Side-chain choices in a minibinder for a Streptomyces acetyltransferase

A lone tryptophan closes the chain of the target, a GNAT family N-acetyltransferase from Streptomyces. It lies at one edge of a site that also spans exposed strands, loops and hydrophobic helix faces. All structures and binding effects described here are computed, and none is measured.

Target: MDAAGTVTAALSLLYKPVPLADRTYRAAGLSSVVALPELRGRGLGGRLVAAARTELAADPAVDLALFSCDRPLVPFYGAAGFVPLPGTVLVGGTPGDPLATDAPGFDKVVVAAFFTDDPAGDREAFTGVRVPLHPGSVDRLW

Starting binder, 84 residues: MSEEERKRKLKELLRIEAEILERSNSPKAKEIAKEIRKGLKEDVDPDEIMELLFSSGISYDEIGGPSNRPMPKNVEEIKIIKLR

The binder lays its first helix against target V7, V34 and L36, runs a long loop across the site, and pairs its terminal strand with the target between T8 and Y15. Each variant is built on the baseline, meaning the best design so far. Replaced residues always belong to the binder.

The first variant combines R23->E, N74->E, E77->F and R84->E. R23 forms a salt bridge with target D2, N74 hydrogen-bonds to target S137, and E77 and R84 rest against target Y15 and V7, respectively. Benchmarked against the baseline, it ranks far lower for predicted binding. No reliable complex emerges, so the cause is open, although both arginines become acids near the target's acidic D2.

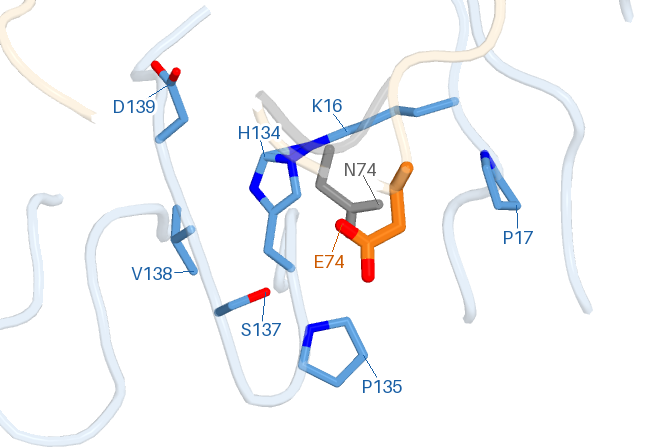
N74->E near target S137 and D139, with the old side chain gray, the new one orange and target residues blue. In every panel, a dashed line is a polar contact in that particular model; the text goes by what most predictions agree on, which may be fewer bonds.

G65->Y and R69->Y alter the long loop, where G65 grazes target L73 and Y77 and R69 has no steady partner. The variant is predicted to gain affinity and becomes the baseline. Y65 makes a backbone hydrogen bond to target V33 and leans on L73, while Y69 meets target F106 and L141. The rings probably cover hydrophobic surface that was underused, though their shares cannot be separated.

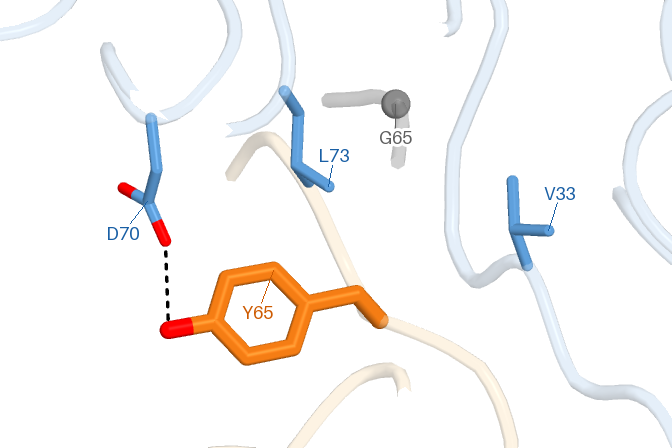
G65->Y beside target V33, D70 and L73, with the old binder laid onto the new pose.

Next come E62->D, V75->N, E77->K and K82->L. E62 and V75 only brush the target, while strand residues E77 and K82 lie against its Y15 and V7. Predicted affinity, set against the baseline, comes out far behind. K77 and L82 keep those partners, but the pose shifts, binder I20 leaves target V7 and T8, and binder E76 nears the like-charged target D139. No single replacement accounts for this.

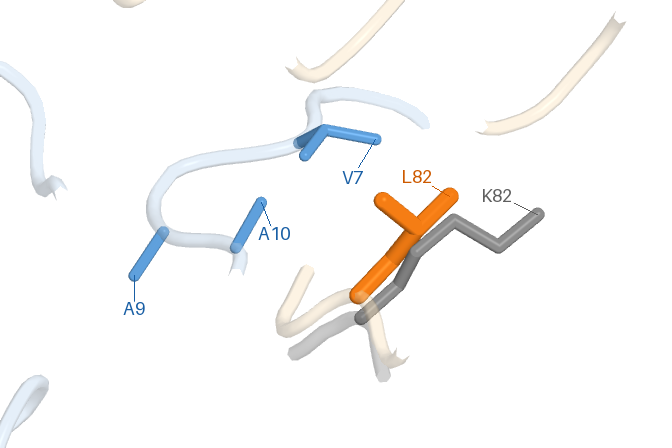
K82->L beside target V7, A9 and A10.

E17->D shortens a helix residue resting on target V34, and S67->K lengthens a loop residue skimming target D70 and K108. In simulations of the complex, this variant is predicted to bind less favorably than the baseline. D17 still reaches V34, but K67 finds no lasting partner and binder L13 loses target S12. The lysine apparently offers nothing in this setting.

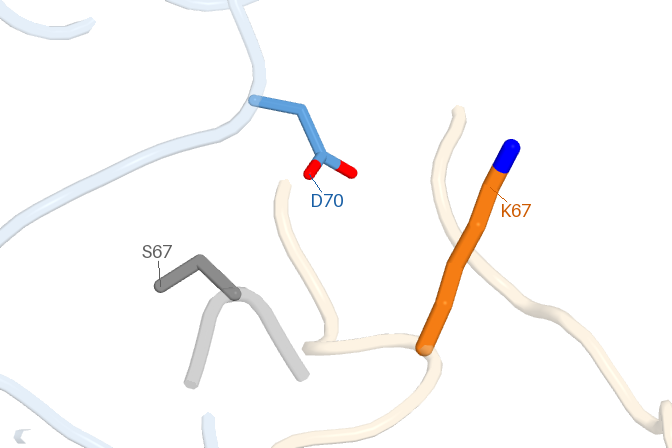
S67->K near target D70, with the old binder laid onto the new pose.

E76->L and L83->D change both ends of the strand. E76 pairs with target Y15, and L83 nestles among target L44, R47 and L48. There is reason to expect much weaker binding. D83 forms a salt bridge with target R42, but the strand slips register: position 83 now pairs with target T6, and binder E77 with target L13. A charge probably cannot occupy the leucine's hydrophobic seat.

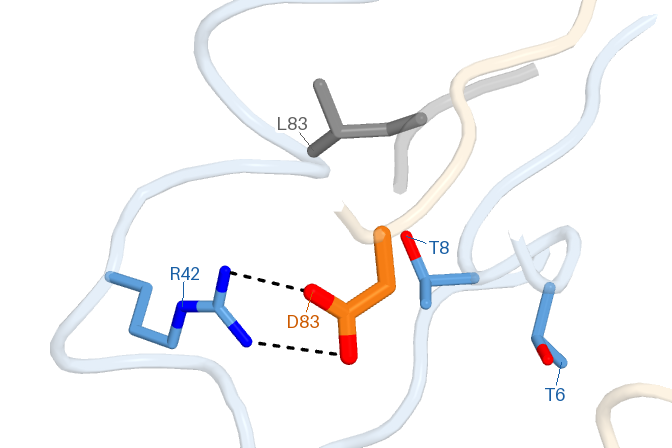
D83 from L83->D beside target T6, T8 and R42, with the old binder laid onto the new pose.

P66->L is combined with S67->K, at positions that make only glancing contacts around target V33 and D70. Benchmarked against the baseline, the variant ranks higher for predicted binding, and both replacements carry forward. L66 fits against target V33, L73 and F76, K67 hydrogen-bonds to the backbone of target L30 and S68, and both pair with the V33 backbone. Removing proline frees a backbone NH, which may let the loop settle and engage the previously idle lysine.

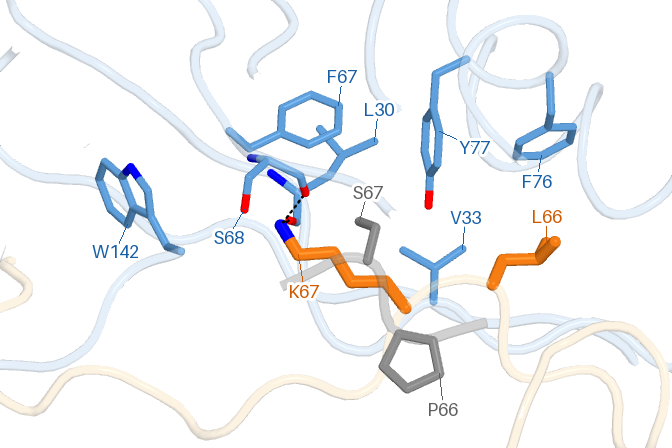
P66->L and S67->K among target L30, V33, S68, F76 and Y77.

E77->M and I78->M replace strand residues lying against target Y15 and L14, respectively. The variant is expected to lose affinity. Both contacts survive and M78 adds target S12, but binder Y69 loses target C69 and D70. Giving up a strand-favoring, branched isoleucine may contribute, though the local contacts do not explain the result.

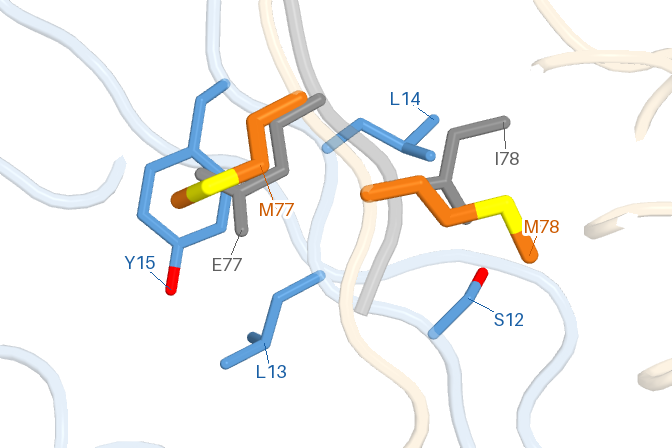
E77->M and I78->M beside target S12, L13, L14 and Y15.

Another variant carries I16->K, R23->L, G64->L and R84->I. I16 grazes target V7 and A10, both arginines contact target T6 and V7, and G64 bonds to the backbone of target A35. Its predicted affinity comes out far behind the baseline's. The complex cannot be modelled with confidence. Leucine may crowd the loop where glycine fits, but that is conjecture.

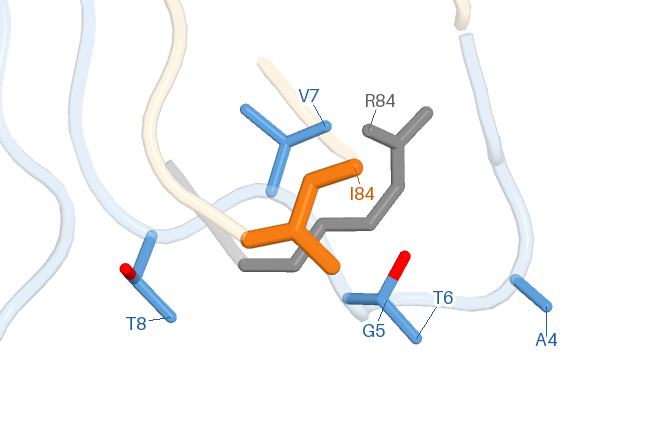
R84->I near target G5, T6 and V7.

E51->Y and K73->Q concern the target's tail, where E51 forms a salt bridge with R140 and the K73 backbone bonds to D139. In simulations, the variant's computed binding is less favorable than the baseline's. Y51 has no stable partner and Q73 only brushes target K16 and D139. Losing these polar links plausibly loosens the hold on the tail.

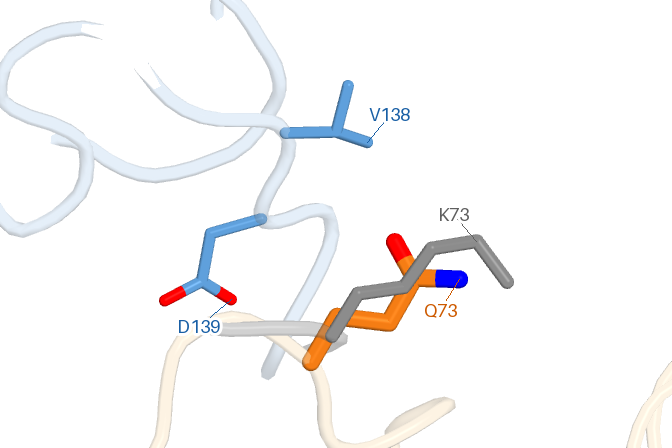
K73->Q beside target V138 and D139.

E17->Y, S24->R, K67->E and M71->H arrive together. E17 touches target V34, S24 bonds to target E38, K67 to the backbone of target L30 and S68, and M71 covers target L14 and S31. There is reason to expect far weaker binding. Y17 gains a bond to target S32, but R24 gives up E38, E67 turns toward target L73 and Y77, and H71 moves to target R140. Glutamate cannot donate lysine's hydrogen bonds to backbone carbonyls, which may help displace the loop.

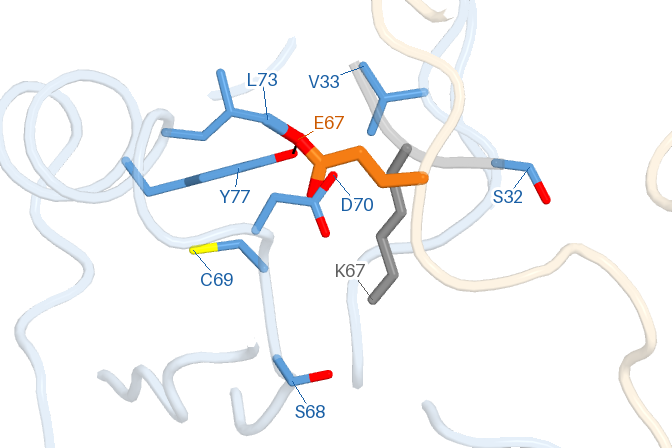
K67->E among target S32, L73 and Y77.

M71->Y and L83->W enlarge residues that lie on target L14 and S31 and on target L44, R47 and L48, respectively. Against the baseline, the variant ranks lower for predicted binding. Y71 adds hydrogen bonds to target S12 and S32, and W83 keeps the leucine's helix partners, but binder L66 loses its bond to target Y77. The added bulk may disturb the neighboring fit.

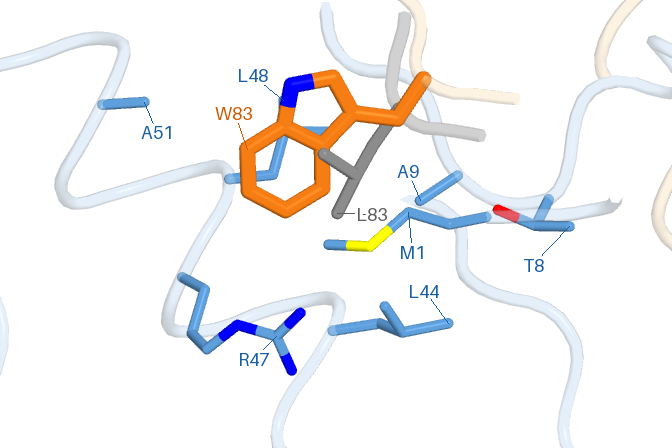
L83->W beside target L44, R47 and L48.

Y60->W, L66->P, K67->I and Y69->I rework the loop. Y60 skims target D70, L66 and K67 pair with target V33, and Y69 touches target F106 and bonds to D70. The variant is predicted to lose affinity. P66 retains target L73 and F76, but the V33 backbone pairing disappears, and W60, I67 and I69 make little or no contact. Hydrophobicity alone seems insufficient for this loop.

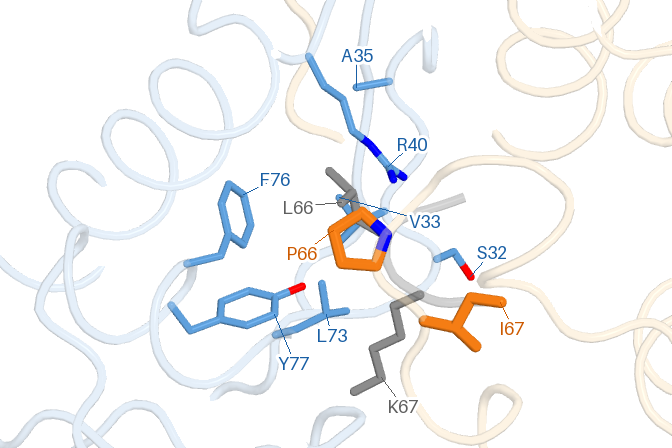
L66->P and K67->I near target V33, L73 and F76.

The next replacements are R23->Q, Y60->F, M71->I and E76->D. R23 bonds to the target V7 backbone, Y60 grazes target D70, M71 covers target L14 and S31, and E76 pairs with target Y15. Predicted affinity comes out ahead, making this the baseline. Q23 keeps its bond and adds target L36, I71 keeps L14, D76 keeps Y15, and F60 stays peripheral. Binder E19 now engages target V7, so a better-seated helix may help, although binder R6 nears the like-charged target R140. None of the replacements can be credited alone.

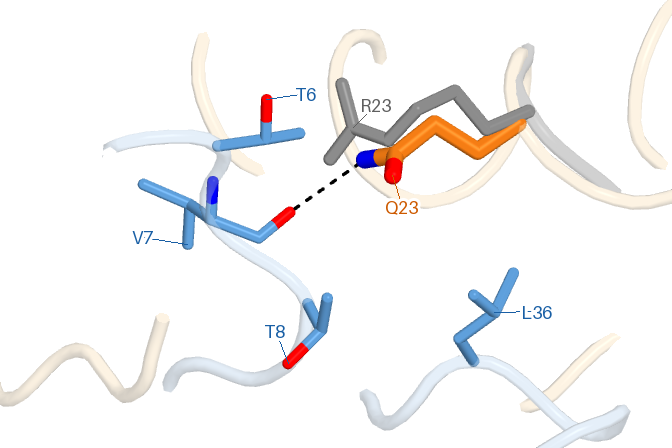
R23->Q beside target T6, V7 and L36.

E51->R, D61->E, L83->M and R84->I follow. E51 pairs with target R140, D61 bonds to target R40, L83 sits against target L44 and L48, and R84 bonds to target G5. In simulations, the variant is predicted to bind less favorably than the baseline. M83 preserves the leucine's contacts, but the other positions lose those polar links, which is the likelier cost.

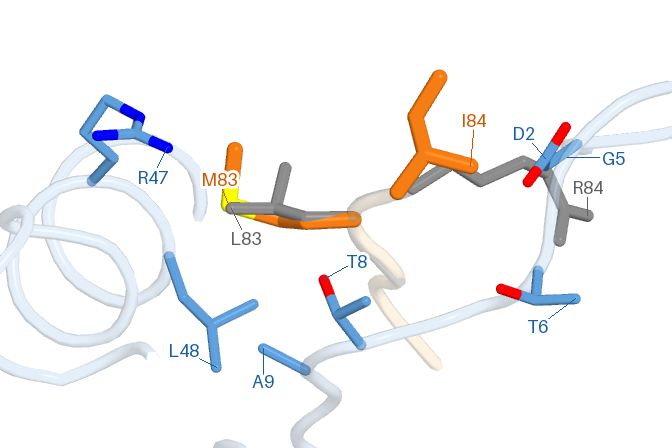
L83->M and R84->I near target G5, T6, R47 and L48.

P72->N is paired with L83->W. P72 rests against target H134, R140 and W142, and L83 against target L44, R47 and L48. There is reason to expect much weaker binding. N72 moves to target L14 and D139, and W83 loses R47. Because the earlier W83 variant suffered less, losing proline's rigid fit against the tail may add to the damage.

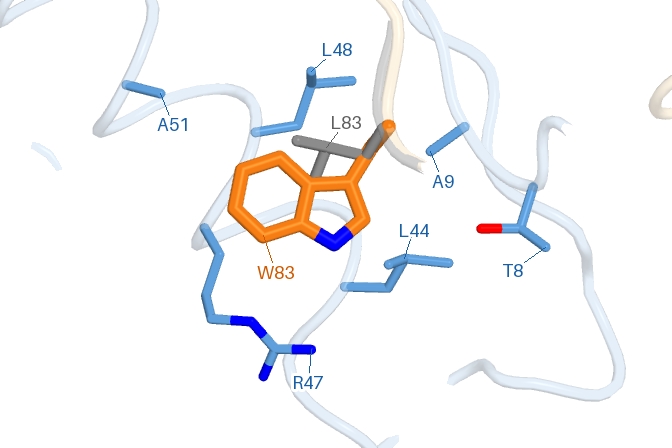
L83->W among target A9, L44, R47 and L48.

L13->I and E17->Q are conservative helix replacements. L13 touches target S12 and S32, and E17 skims target S32 and V34. Benchmarked against the baseline, the variant ranks about equally for predicted binding and is not adopted. I13 makes lighter contact while Q17 settles onto V34, so small effects may cancel.

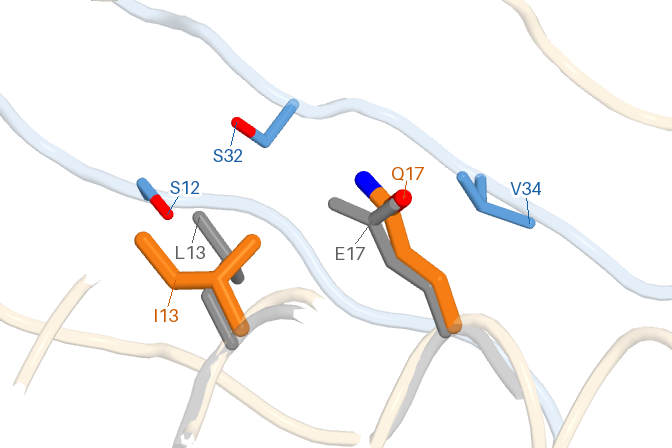
L13->I and E17->Q beside target S12, S32 and V34.

N25->Y and E51->H replace a residue whose backbone bonds to target E38 and the salt-bridge partner of target R140. The variant is expected to lose affinity. Y25 keeps its bond and adds contact with E38, whereas H51 has no steady partner. As in the other variants at position 51, the bridge vanishes and binder F54 leaves target F106, suggesting that the glutamate helps position its helix.

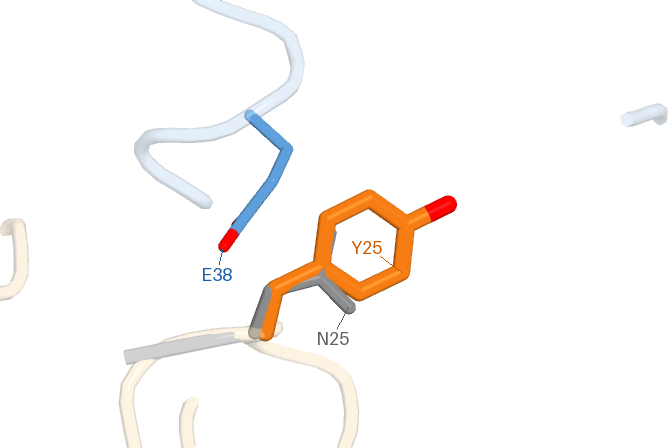
N25->Y beside target E38.

L66->N and R84->H alter residues that contact target V33, L73 and F76, and target G5, T6 and V7, respectively. Predicted affinity comes out far behind the baseline's. N66 keeps the V33 pairing and bonds to target Y77 but abandons L73 and F76, while H84 moves to target M1. Hydrogen bonds seem a poor substitute for hydrophobic cover at position 66, though H84 may share the cost.

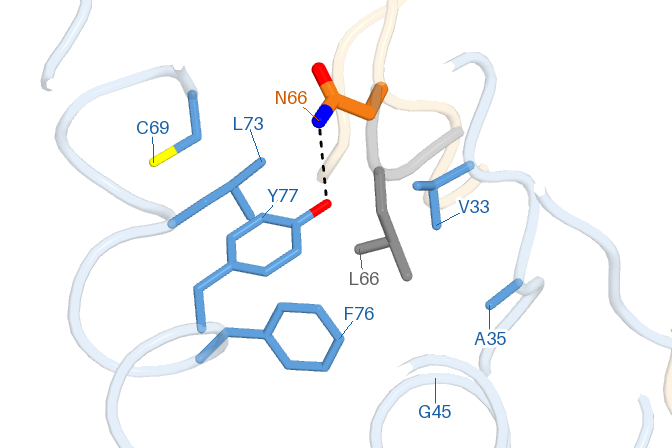
L66->N among target V33, L73, F76 and Y77.

L13->F and R84->E change the residues touching target S12 and S32 and target G5, T6 and V7, respectively. In simulations, the variant's modelled binding is less favorable than the baseline's. F13 trades S12 for target A10 and L11, and E84 makes only faint contact. Glutamate cannot reproduce arginine's hydrogen bond to the G5 backbone and may be repelled by target D2.

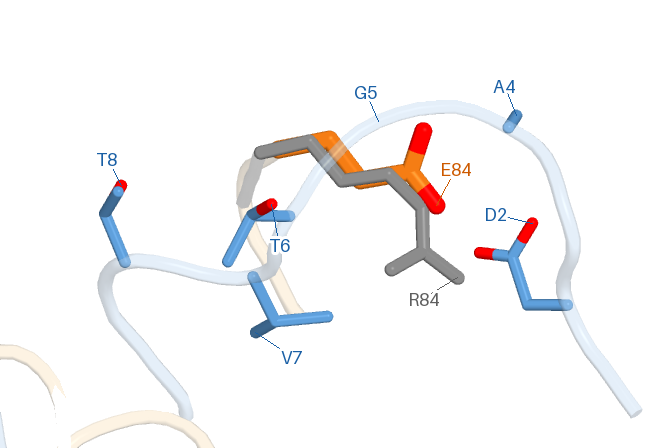
R84->E near target D2, G5, T6 and V7.

The best design overall carries R23->Q, Y60->F, G65->Y, P66->L, S67->K, R69->Y, M71->I and E76->D. Its modelled interface is confident, and its predicted binding is far better than the starting binder's.

Final binder: MSEEERKRKLKELLRIEAEILEQSNSPKAKEIAKEIRKGLKEDVDPDEIMELLFSSGISFDEIGYLKNYPIPKNVDEIKIIKLR

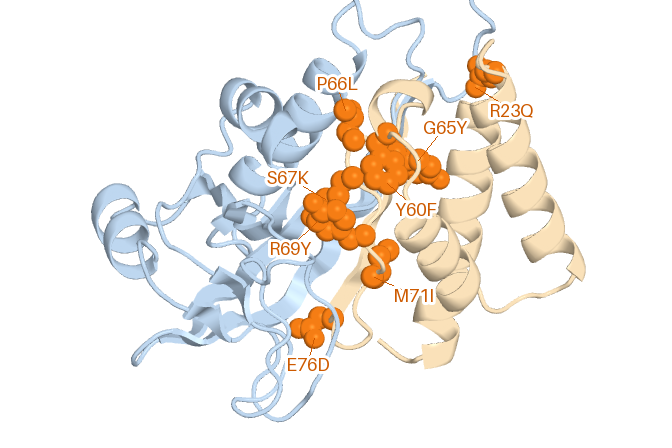
The whole final complex, with the target pale blue, the binder pale orange and side chains that differ from the start as orange spheres.

The predictions favor a loop that combines backbone pairing with hydrophobic cover. That means binder G64 beside target A35, tyrosines at 65 and 69 against target V34 and F106, and leucine at 66 over target V33, L73 and F76. Lysine at 67 reaches target backbone carbonyls when leucine precedes it. On the binder's first helix, I20 and Q23 hold the surface around target V7 and L36.

The favored strand stays in register, with binder I78 and I81 against target L14 and L11, L83 against target L44 and L48, and R84 bonding to target G5. At the target's tail, the models prefer an acid at binder 51 for R140 and proline at 72 against W142. They argue against charge or a large ring at 83, proline or a polar residue at 66, an acid at 67, and replacing E51 or R84. Every variant changes several positions, so each preference remains an inference.